# Fitting an antibody to an XRE family regulator

The starting design is an antibody Fv that rests, mostly through its heavy-chain loops, on the helices and connecting loops of an XRE family transcriptional regulator from Pseudomonadota.

Target: MRLIKQYSPPTTDDLIHLKDDLGYTGNQMADLVGVASNSQWRKYTGGETPREMSPHILFFLAAQLTLSEDELSKVLHKMQEIGAEIK

Starting design: VH: QVQLQQSGPRLVRPSQTLSLTCAISGDNPLFSPKIGSWIRQSPSRGLEWLGRTLTMSEPINDYAVSVKSRITVNPDTSRNQFTLQLNSVTPEDTALYYCARPSGPVFLPGREFDYWGQGTLVTVSS VL: QSALTQPASVSGSPGQSITISCTGTSSDIGGYKYVSWYQQHPDKAPKVLLYEVSLRPSGVSSRFSGSKSGNTASLTISGLQAEDQADYHCSSVTKSKLIVFGGGTKLTVL

The two are predicted to dock like this:
């Protein structure tokens, strides 16, 4: 069973609104979505052909904004059990 | 179970720096010591949030206006700790100091504090 | 920066309901859902009772409920019990992402 059967990405306006609501800088948004810098974050919020946010990136972002420390720790522990090194 | 254990001096002279340490155990190292707040309590002012650290590639350090010019909160990743430094203390800084951190979404502003240290009563006097 | 205003004290008899107010501004309580309430017994650290105005952590009695209207949040304790005698603190986030507390309310159970 696939958790997400159909997906439409957030619009650029949705992501701009999110950043404004959180009060984070572009570099802090980049950390939250797991990209290298504000430059990479801005590819989702503007330009002539904005990058569409994949469901995997949005899931990573949403998990950090939704899960408690305990819940998020369980997810990170599972990743380590699967073989990831997380420092 | 996450536990916060405080240490530091209980008597500090005026004009010196108050330094406290909060050691964390029972947590995932990826969050520790990157997230932590300091809160103090006195009879005259009640609970007073002093500041926090949230370490990202661009760190978030937020400080209460009342102490902003004198405070630093820093993580110490090598010891799984975070610290409070409050410079130029006066008797008005006499209070019970707590470290605290949330159990809810750590990256969402406006969090509740579920984990508290045991408290350290710091007296500032000559 | 704004301070939240709570009554200095409230009292009630066992079995009654009491309400503690927490008044701020549109820049904190009025503008955000991040209002929390803490119970503190003597010589103990605060314990969260409510977060996001009205949500209860696991293990907190349903006798504690919360609401807000405009710039005022309220904690209601129903079925008052002797063990409810404690200090009660509210908190909110500000637009500057700071956290502010109310002055605290001493609840006396008569």
């Amino acid at each position: 069973m696939r958790l997400i059967k159909q997906y439409s990405p957030p619009t650029t306006d949705d992501l701009i609104h999110l950043k404004d609501d959180l009060g984070y800088t572009g570099n802090q948004m980049a950390d939250l979505v797991g990209v290298a810098s504000n430059s990479q974050w801005r590819k989702y919020t503007g330009g002539e052909t904005p990058r569409e946010m994949s469901p995997h990136i949005l899931f990573f972002l949403a998990a950090q904004l939704t899960l408690s420390e305990d819940e998020l720790s369980k997810v990170l522990h599972k990743m380590q059990e699967i073989g990831a090194e997380i420092k | 179970q996450v536990q916060l254990q405080q240490s530091g001096p209980r008597l500090v002279r005026p004009s010196q720096t108050l330094s406290l340490t909060c050691a964390i155990s029972g947590d995932n190292p990826l969050f520790s010591p990157k997230i932590g707040s300091w809160i103090r309590q006195s009879p005259s002012r009640g609970l007073e949030w002093l500041g926090r650290t949230l370490t990202m590639s661009e760190p978030i350090n937020d400080y209460a206006v009342s102490v902003k010019s004198r405070i630093t909160v820093n993580p110490d990743t090598s010891r799984n700790q975070f610290t409070l430094q409050l410079n130029s203390v006066t008797p008005e800084d006499t209070a019970l100091y707590y470290c605290a951190r949330p159990s809810g979404p750590v990256f969402l502003p406006g969090r509740e504090f579920d984990y508290w240290g045991q408290g350290t009563l710091v007296t500032v006097s000559s | 920066q704004s301070a939240l205003t709570q009554p200095a004290s409230v009292s009630g008899s066992p079995g009654q309901s009491i309400t503690i107010s927490c008044t701020g501004t549109s820049s904190d309580i009025g503008g955000y859902k991040y209002v929390s309430w803490y119970q503190q017994h003597p010589d103990k650290a605060p314990k969260v009772l409510l977060y996001e105005v009205s949500l209860r952590p696991s293990g907190v009695s349903s006798r504690f409920s919360g609401s807000k209207s405009g710039n005022t949040a309220s904690l209601t304790i129903s079925g008052l019990q002797a063990e409810d005698q404690a200090d009660y603190h509210c908190s909110s986030v500000t637009k500057s992402k700071l956290i502010v507390f109310g002055g605290g309310t001493k609840l006396t159970v008569l």

Binder residues carry H: (heavy) or L: (light) and are numbered sequentially along each chain. Target residues have no prefix. CDR-H1 lies against L72 and L76, CDR-H2 meets T25, Q28 and D31, and CDR-H3 reaches from L22 to E69. All structures and outcomes here come from computation, not laboratory measurement.

Round 1. Problem: H:L54 grazes Y24, and H:G104 grazes L67, S68 and E69. Do H:L54H and H:G104E make the binder stickier?
Solution: No, it is predicted to be about equally sticky, so the start remains the running best. The histidine finds no steady partner, and the glutamate only skims the target.

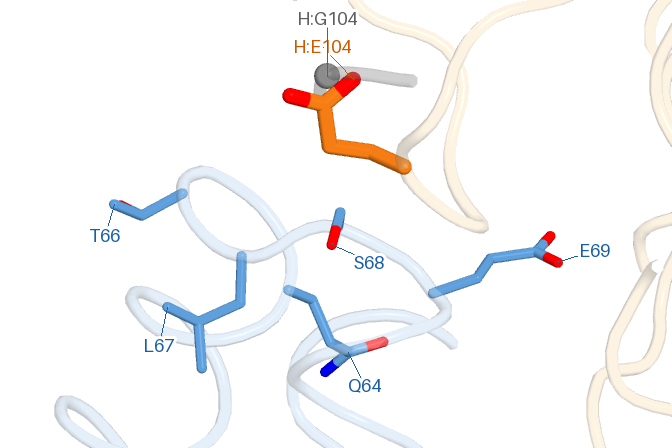
H:G104E near Q64 and T66 to E69, with the old residue gray, the new one orange and the target blue. Here and below, any dashes link polar atoms that lie close in one sampled model; some don't hold up in repeat predictions, and the text doesn't count them.

Round 2. Problem: H:L30 rests against L76 and I86, and H:I60 against Y24 and Q28. Do H:L30I and H:I60V make a weaker or stronger partner?
Solution: Neither, the prediction suggests, and the pair is dropped. These positions keep their partners except I86, probably because the side chains remain similar and hydrophobic.

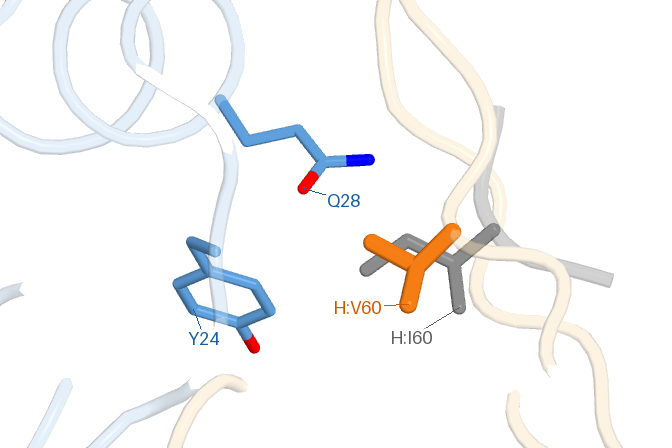
H:I60V beside Y24 and Q28.

Round 3. Problem: H:N28 touches S73, H:S57 hydrogen-bonds to D31, H:P105 meets L65 and T66, and H:P102 has no steady contact. How does a variant with H:N28T, H:S57A, H:P102H and H:P105K compare with the running best?
Solution: Its predicted affinity falls far short, and no reliable pose emerges. Losing the serine hydroxyl and two loop-stiffening prolines could both contribute.

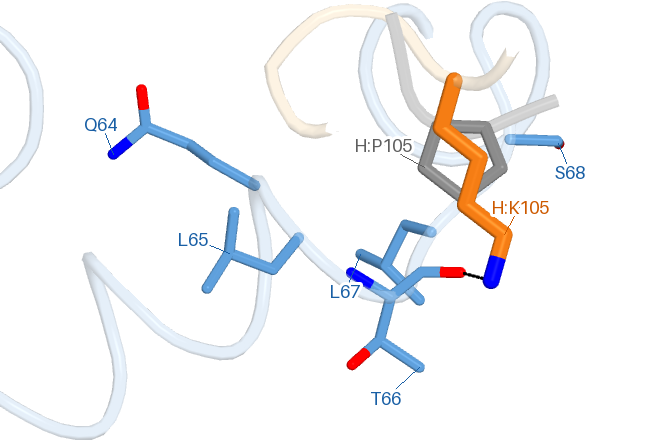
H:P105K with target residues Q64 to S68.

Round 4. Problem: H:F31 contacts E69 and L72, H:E58 hydrogen-bonds to T25 and Q28, H:G104 skims L67 to E69, and L:K97 bonds to D21's backbone. Do H:F31Q, H:E58Y, H:G104S and L:K97L make the binder stickier?
Solution: No, it is predicted to be far less sticky, and its placement is uncertain. Glutamine may suit L72 poorly, and tyrosine may crowd T25, but neither is tested alone.

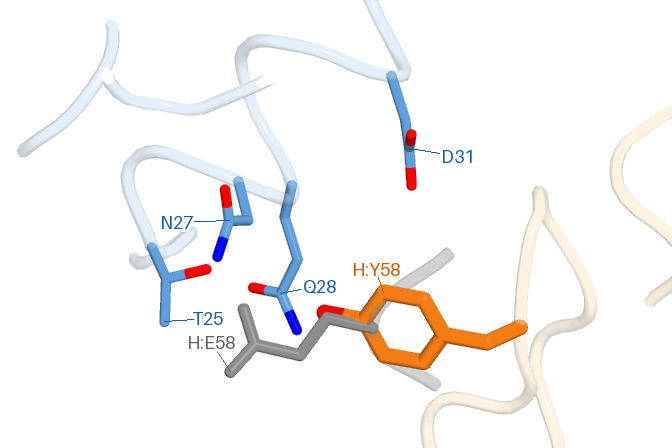
H:E58Y overlaid on the earlier pose, near T25, N27, Q28 and D31.

Round 5. Problem: H:S57 bonds to D31, while H:P105 leans on L65 and T66. Do H:S57G and H:P105T give a weaker or stronger partner?
Solution: Weaker, according to the prediction, with no dependable pose. Both replacements could loosen their loops, and glycine has no hydroxyl to offer D31.

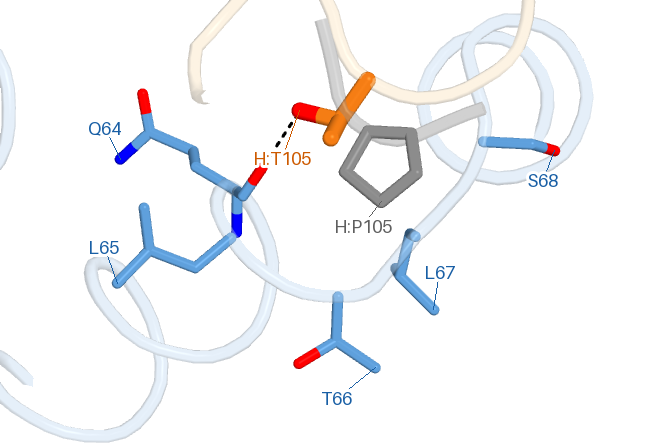
H:P105T with target residues Q64 to S68.

Round 6. Problem: H:L30 touches L76 and I86, H:F31 touches E69 and L72, H:L108 meets L65, and H:P109 meets L22. How do H:L30D, H:F31R, H:L108I and H:P109M together measure up?
Solution: Computed affinity drops far below the running best, and the binder cannot be placed reliably. Putting two charges against largely hydrophobic surface is one plausible cause.

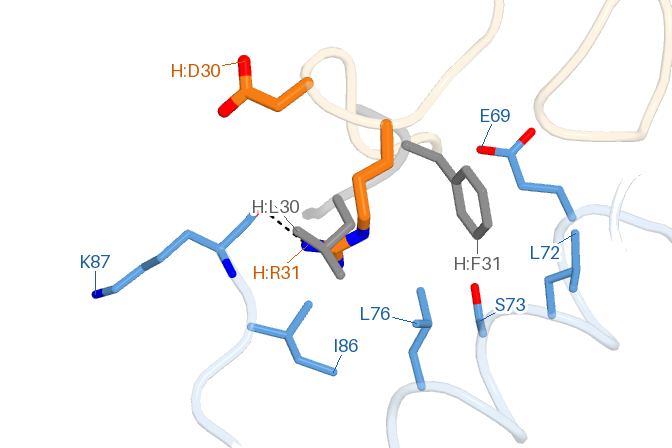
H:F31R and H:L30D near E69, L72, S73, L76, I86 and K87.

Round 7. Problem: H:S57 bonds to D31, H:P102 lacks a steady partner, H:G104 skims L67 to E69, and H:Y115 grazes D70. Do H:S57F, H:P102M, H:G104I and H:Y115A add stickiness?
Solution: No, predicted binding is much weaker, with the pose unresolved. Phenylalanine cannot replace serine's side-chain hydrogen bond, and the other changes may reshape CDR-H3.

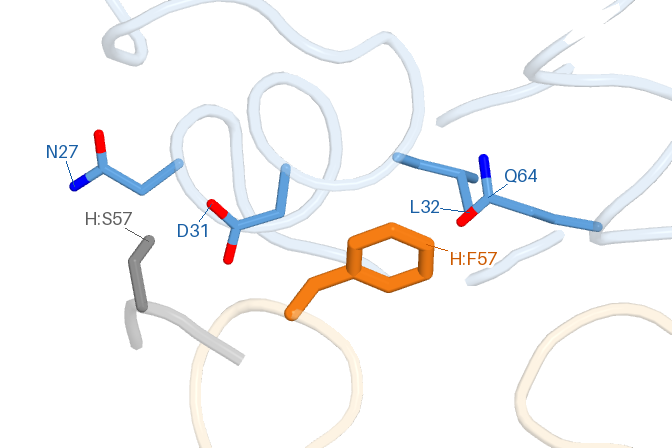
H:S57F overlaid on the earlier pose, near N27, D31, L32 and Q64.

Round 8. Problem: H:L30 contacts L76 and I86, H:M56 contacts Q28 and D31, H:R101 forms a salt bridge with E69, and H:P102 has no steady contact. Do H:L30I, H:M56N, H:R101Y and H:P102N weaken or strengthen binding?
Solution: They weaken it greatly in the model, leaving no trustworthy pose. H:L30I is tolerated in round 2, so suspicion falls on the others, including the removal of the charge facing E69.

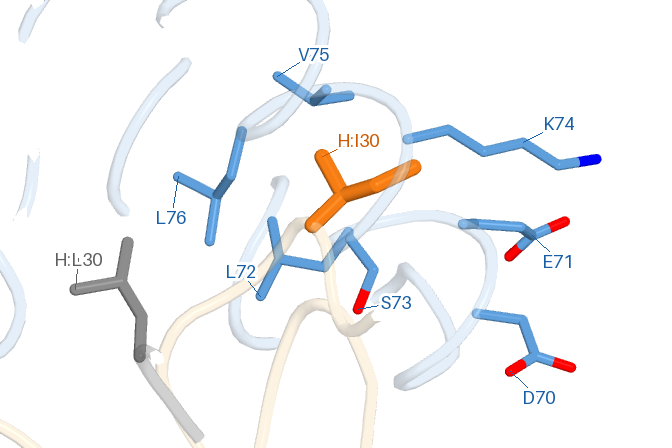
H:L30I overlaid on the earlier pose, beside D70 to L76.

Round 9. Problem: H:L30 meets L76 and I86, H:L108 meets L65, H:G104 skims L67 to E69, and H:P102 lacks a steady partner. How does a variant with H:L30N, H:P102N, H:G104A and H:L108K compare?
Solution: It falls short in predicted affinity, and its pose is unclear. Polar side chains may be poor company for the target's L65 and L76.

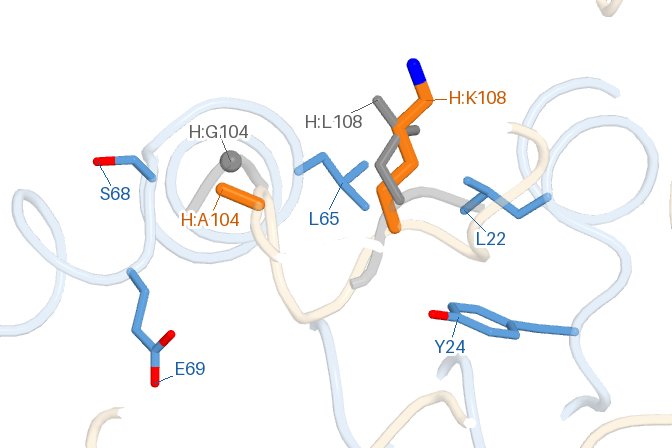
H:L108K and H:G104A near L22, Y24, L65, S68 and E69.

Round 10. Problem: L:K97 hydrogen-bonds to D21's backbone. Does L:K97H make the binder stickier?
Solution: Yes, it is predicted to be stickier and becomes the running best. Histidine bonds to D20's backbone and lies against G23, where the absence of a side chain probably lets a flat ring approach closely. Elsewhere, H:N28 moves from S73 to E69.

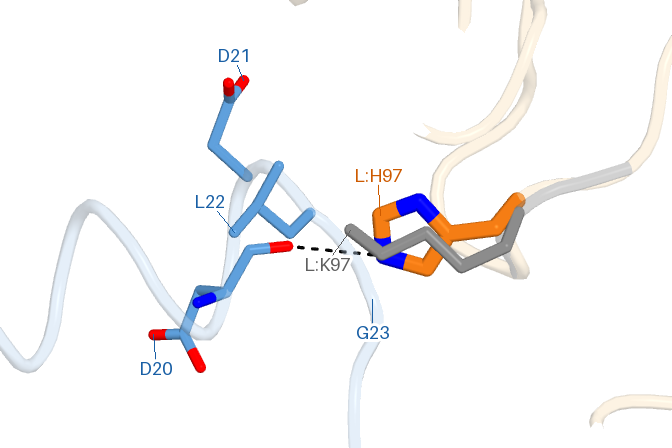
L:K97H beside D20, D21, L22 and G23.

Round 11. Problem: H:M56 now nestles against Y24 and Q28. Is the H:M56G variant a weaker or stronger partner?
Solution: Weaker, the prediction indicates. Glycine makes no steady contact, which suggests that methionine's long side chain supplies useful packing.

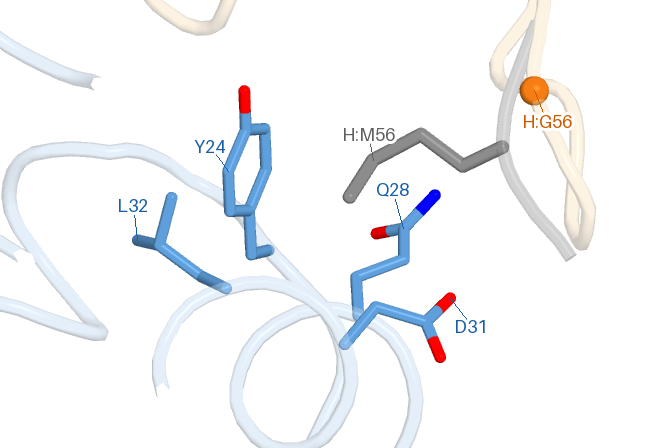
H:M56G near Y24, Q28, D31 and L32.

Round 12. Problem: H:L108 touches L65, H:R111 bonds to the backbones of D21 and L22, and H:T55 and H:S103 currently lack steady contacts. How do H:T55D, H:S103A, H:L108G and H:R111Y fare against the running best?
Solution: Modelled affinity falls far short. H:G108 trades L65 for a backbone hydrogen bond to Y24, H:Y111 keeps only the L22 bond, and L:Y34 loses its bond to D21. The other two positions stay unengaged. A looser loop and a reduced hold on D21 may explain the drop.

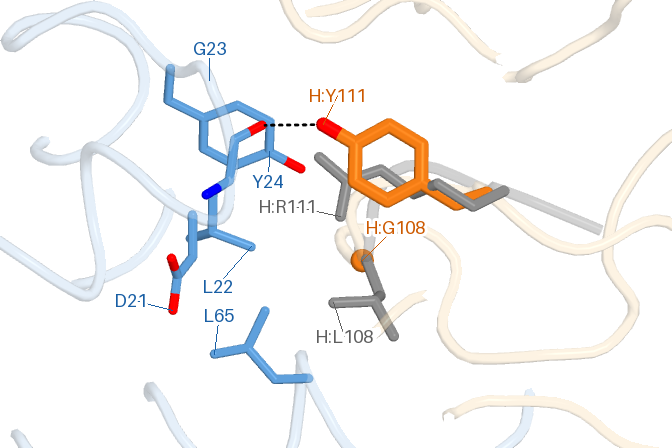
H:L108G and H:R111Y near D21 to Y24 and L65.

Round 13. Problem: H:F31 contacts E69, L72, S73 and L76, H:E58 bonds to T25 and Q28, H:R101 pairs with E69, and L:Y34 bonds to D21. Do H:F31Y, H:E58R, H:R101T and L:Y34F make the binder stickier?
Solution: No, it is expected to be far less sticky, and no convincing pose appears. Removing a salt bridge and a bonding hydroxyl while reversing the charge beside T25 may strip away several polar anchors.

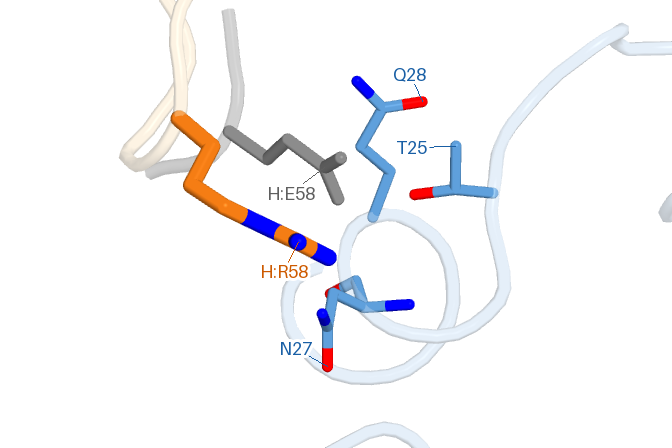
H:E58R overlaid on the earlier pose, beside T25, N27 and Q28.

Round 14. Problem: H:F31 lies along the helix from E69 to L76, and H:E58 bonds to T25 and Q28. H:I60 touches Y24 and Q28, while H:F107 contacts Y24, L32 and Q64. Do H:F31L, H:E58D, H:I60R and H:F107Y make a weaker or stronger partner?
Solution: Stronger, by prediction, and all four carry forward. In a shifted pose, leucine keeps the helix contacts and aspartate adds a hydrogen bond to N27. Arginine only grazes G23 and Q28, and tyrosine leaves L32 and Q64 to lean on Y24. The shorter acid may fit its polar site better, though no replacement can be credited alone.

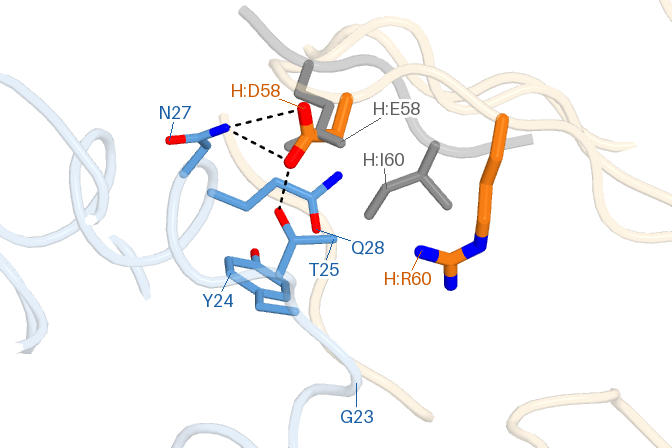
H:E58D and H:I60R near G23, Y24, T25, N27 and Q28.

Round 15. Problem: H:S103 now shares a backbone hydrogen bond with E69, while H:L108 only brushes L22 and L65. How does a variant with H:S103N and H:L108A compare?
Solution: It outperforms the running best in predicted affinity and takes its place. Asparagine rests on S68 and bonds to E69's backbone, while alanine grazes L65. Nearby, H:V106 reaches L65 and H:R60 bonds to G23's backbone. The new amide may help, and the leucine probably has little packing left to lose.

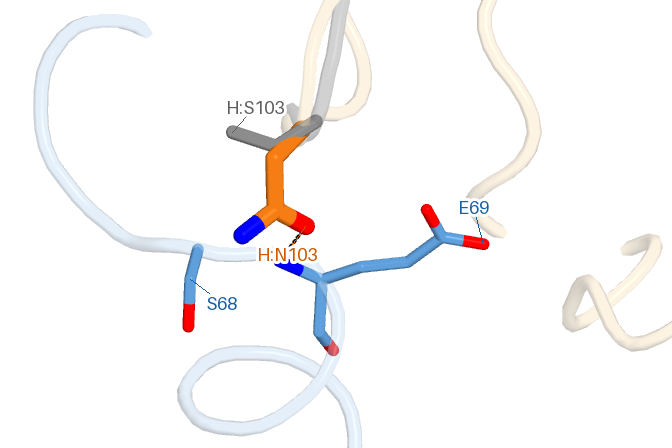
H:S103N beside S68 and E69.

Round 16. Problem: H:N28 bonds through its backbone to E69, while L:H97 bonds to the backbones of D20 and D21 and touches G23. Do H:N28Y and L:H97S make the binder stickier?
Solution: No, it is predicted to be less sticky. Tyrosine touches E69, D70 and S73 and bonds to D70, but serine has no steady contact. Losing the histidine probably outweighs any gain.

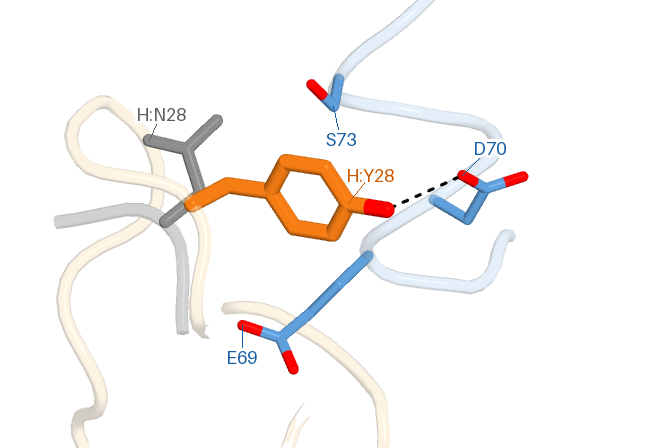
H:N28Y beside E69, D70 and S73.

The best design overall comes from round 15 and carries H:F31L, H:E58D, H:I60R, H:S103N, H:F107Y, H:L108A and L:K97H. It is predicted to bind far better than the start, with moderate confidence in the modelled interface.

Final design: VH: QVQLQQSGPRLVRPSQTLSLTCAISGDNPLLSPKIGSWIRQSPSRGLEWLGRTLTMSDPRNDYAVSVKSRITVNPDTSRNQFTLQLNSVTPEDTALYYCARPNGPVYAPGREFDYWGQGTLVTVSS VL: QSALTQPASVSGSPGQSITISCTGTSSDIGGYKYVSWYQQHPDKAPKVLLYEVSLRPSGVSSRFSGSKSGNTASLTISGLQAEDQADYHCSSVTKSHLIVFGGGTKLTVL

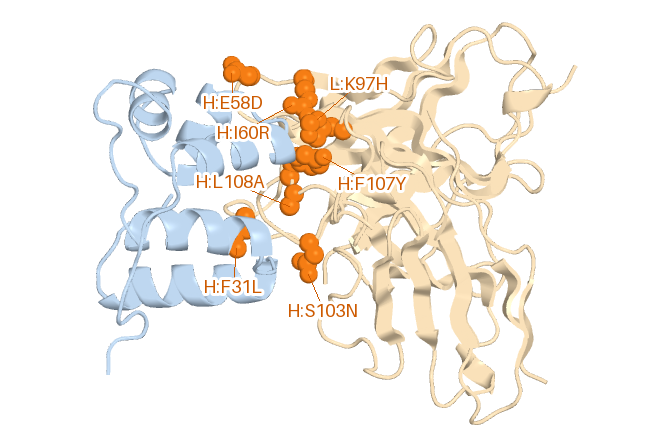
The final complex, with the target pale blue, the binder pale orange and the changed side chains as orange spheres.

So what does this target want? The clearest lessons come from single replacements. The predictions favor histidine at L:97, offering a ring and hydrogen bonds to the backbone from D20 to G23, and a substantial side chain such as methionine at H:56, against Y24 and Q28.

More tentatively, because the changes come in groups, they favor hydrophobic residues at H:30 and H:31 near L72 and L76, a hydroxyl at H:57 for D31, and a short acid at H:58 for T25 and N27. Around E69, they favor arginine at H:101 and asparagine at H:103. H:P105, H:V106, H:Y107 and H:P109 supply further packing, while H:108 can be as small as alanine.

The predictions disfavor combinations that put polar or charged residues against the hydrophobic patch, remove the side chains bonding to D31 or E69, or replace the CDR-H3 prolines.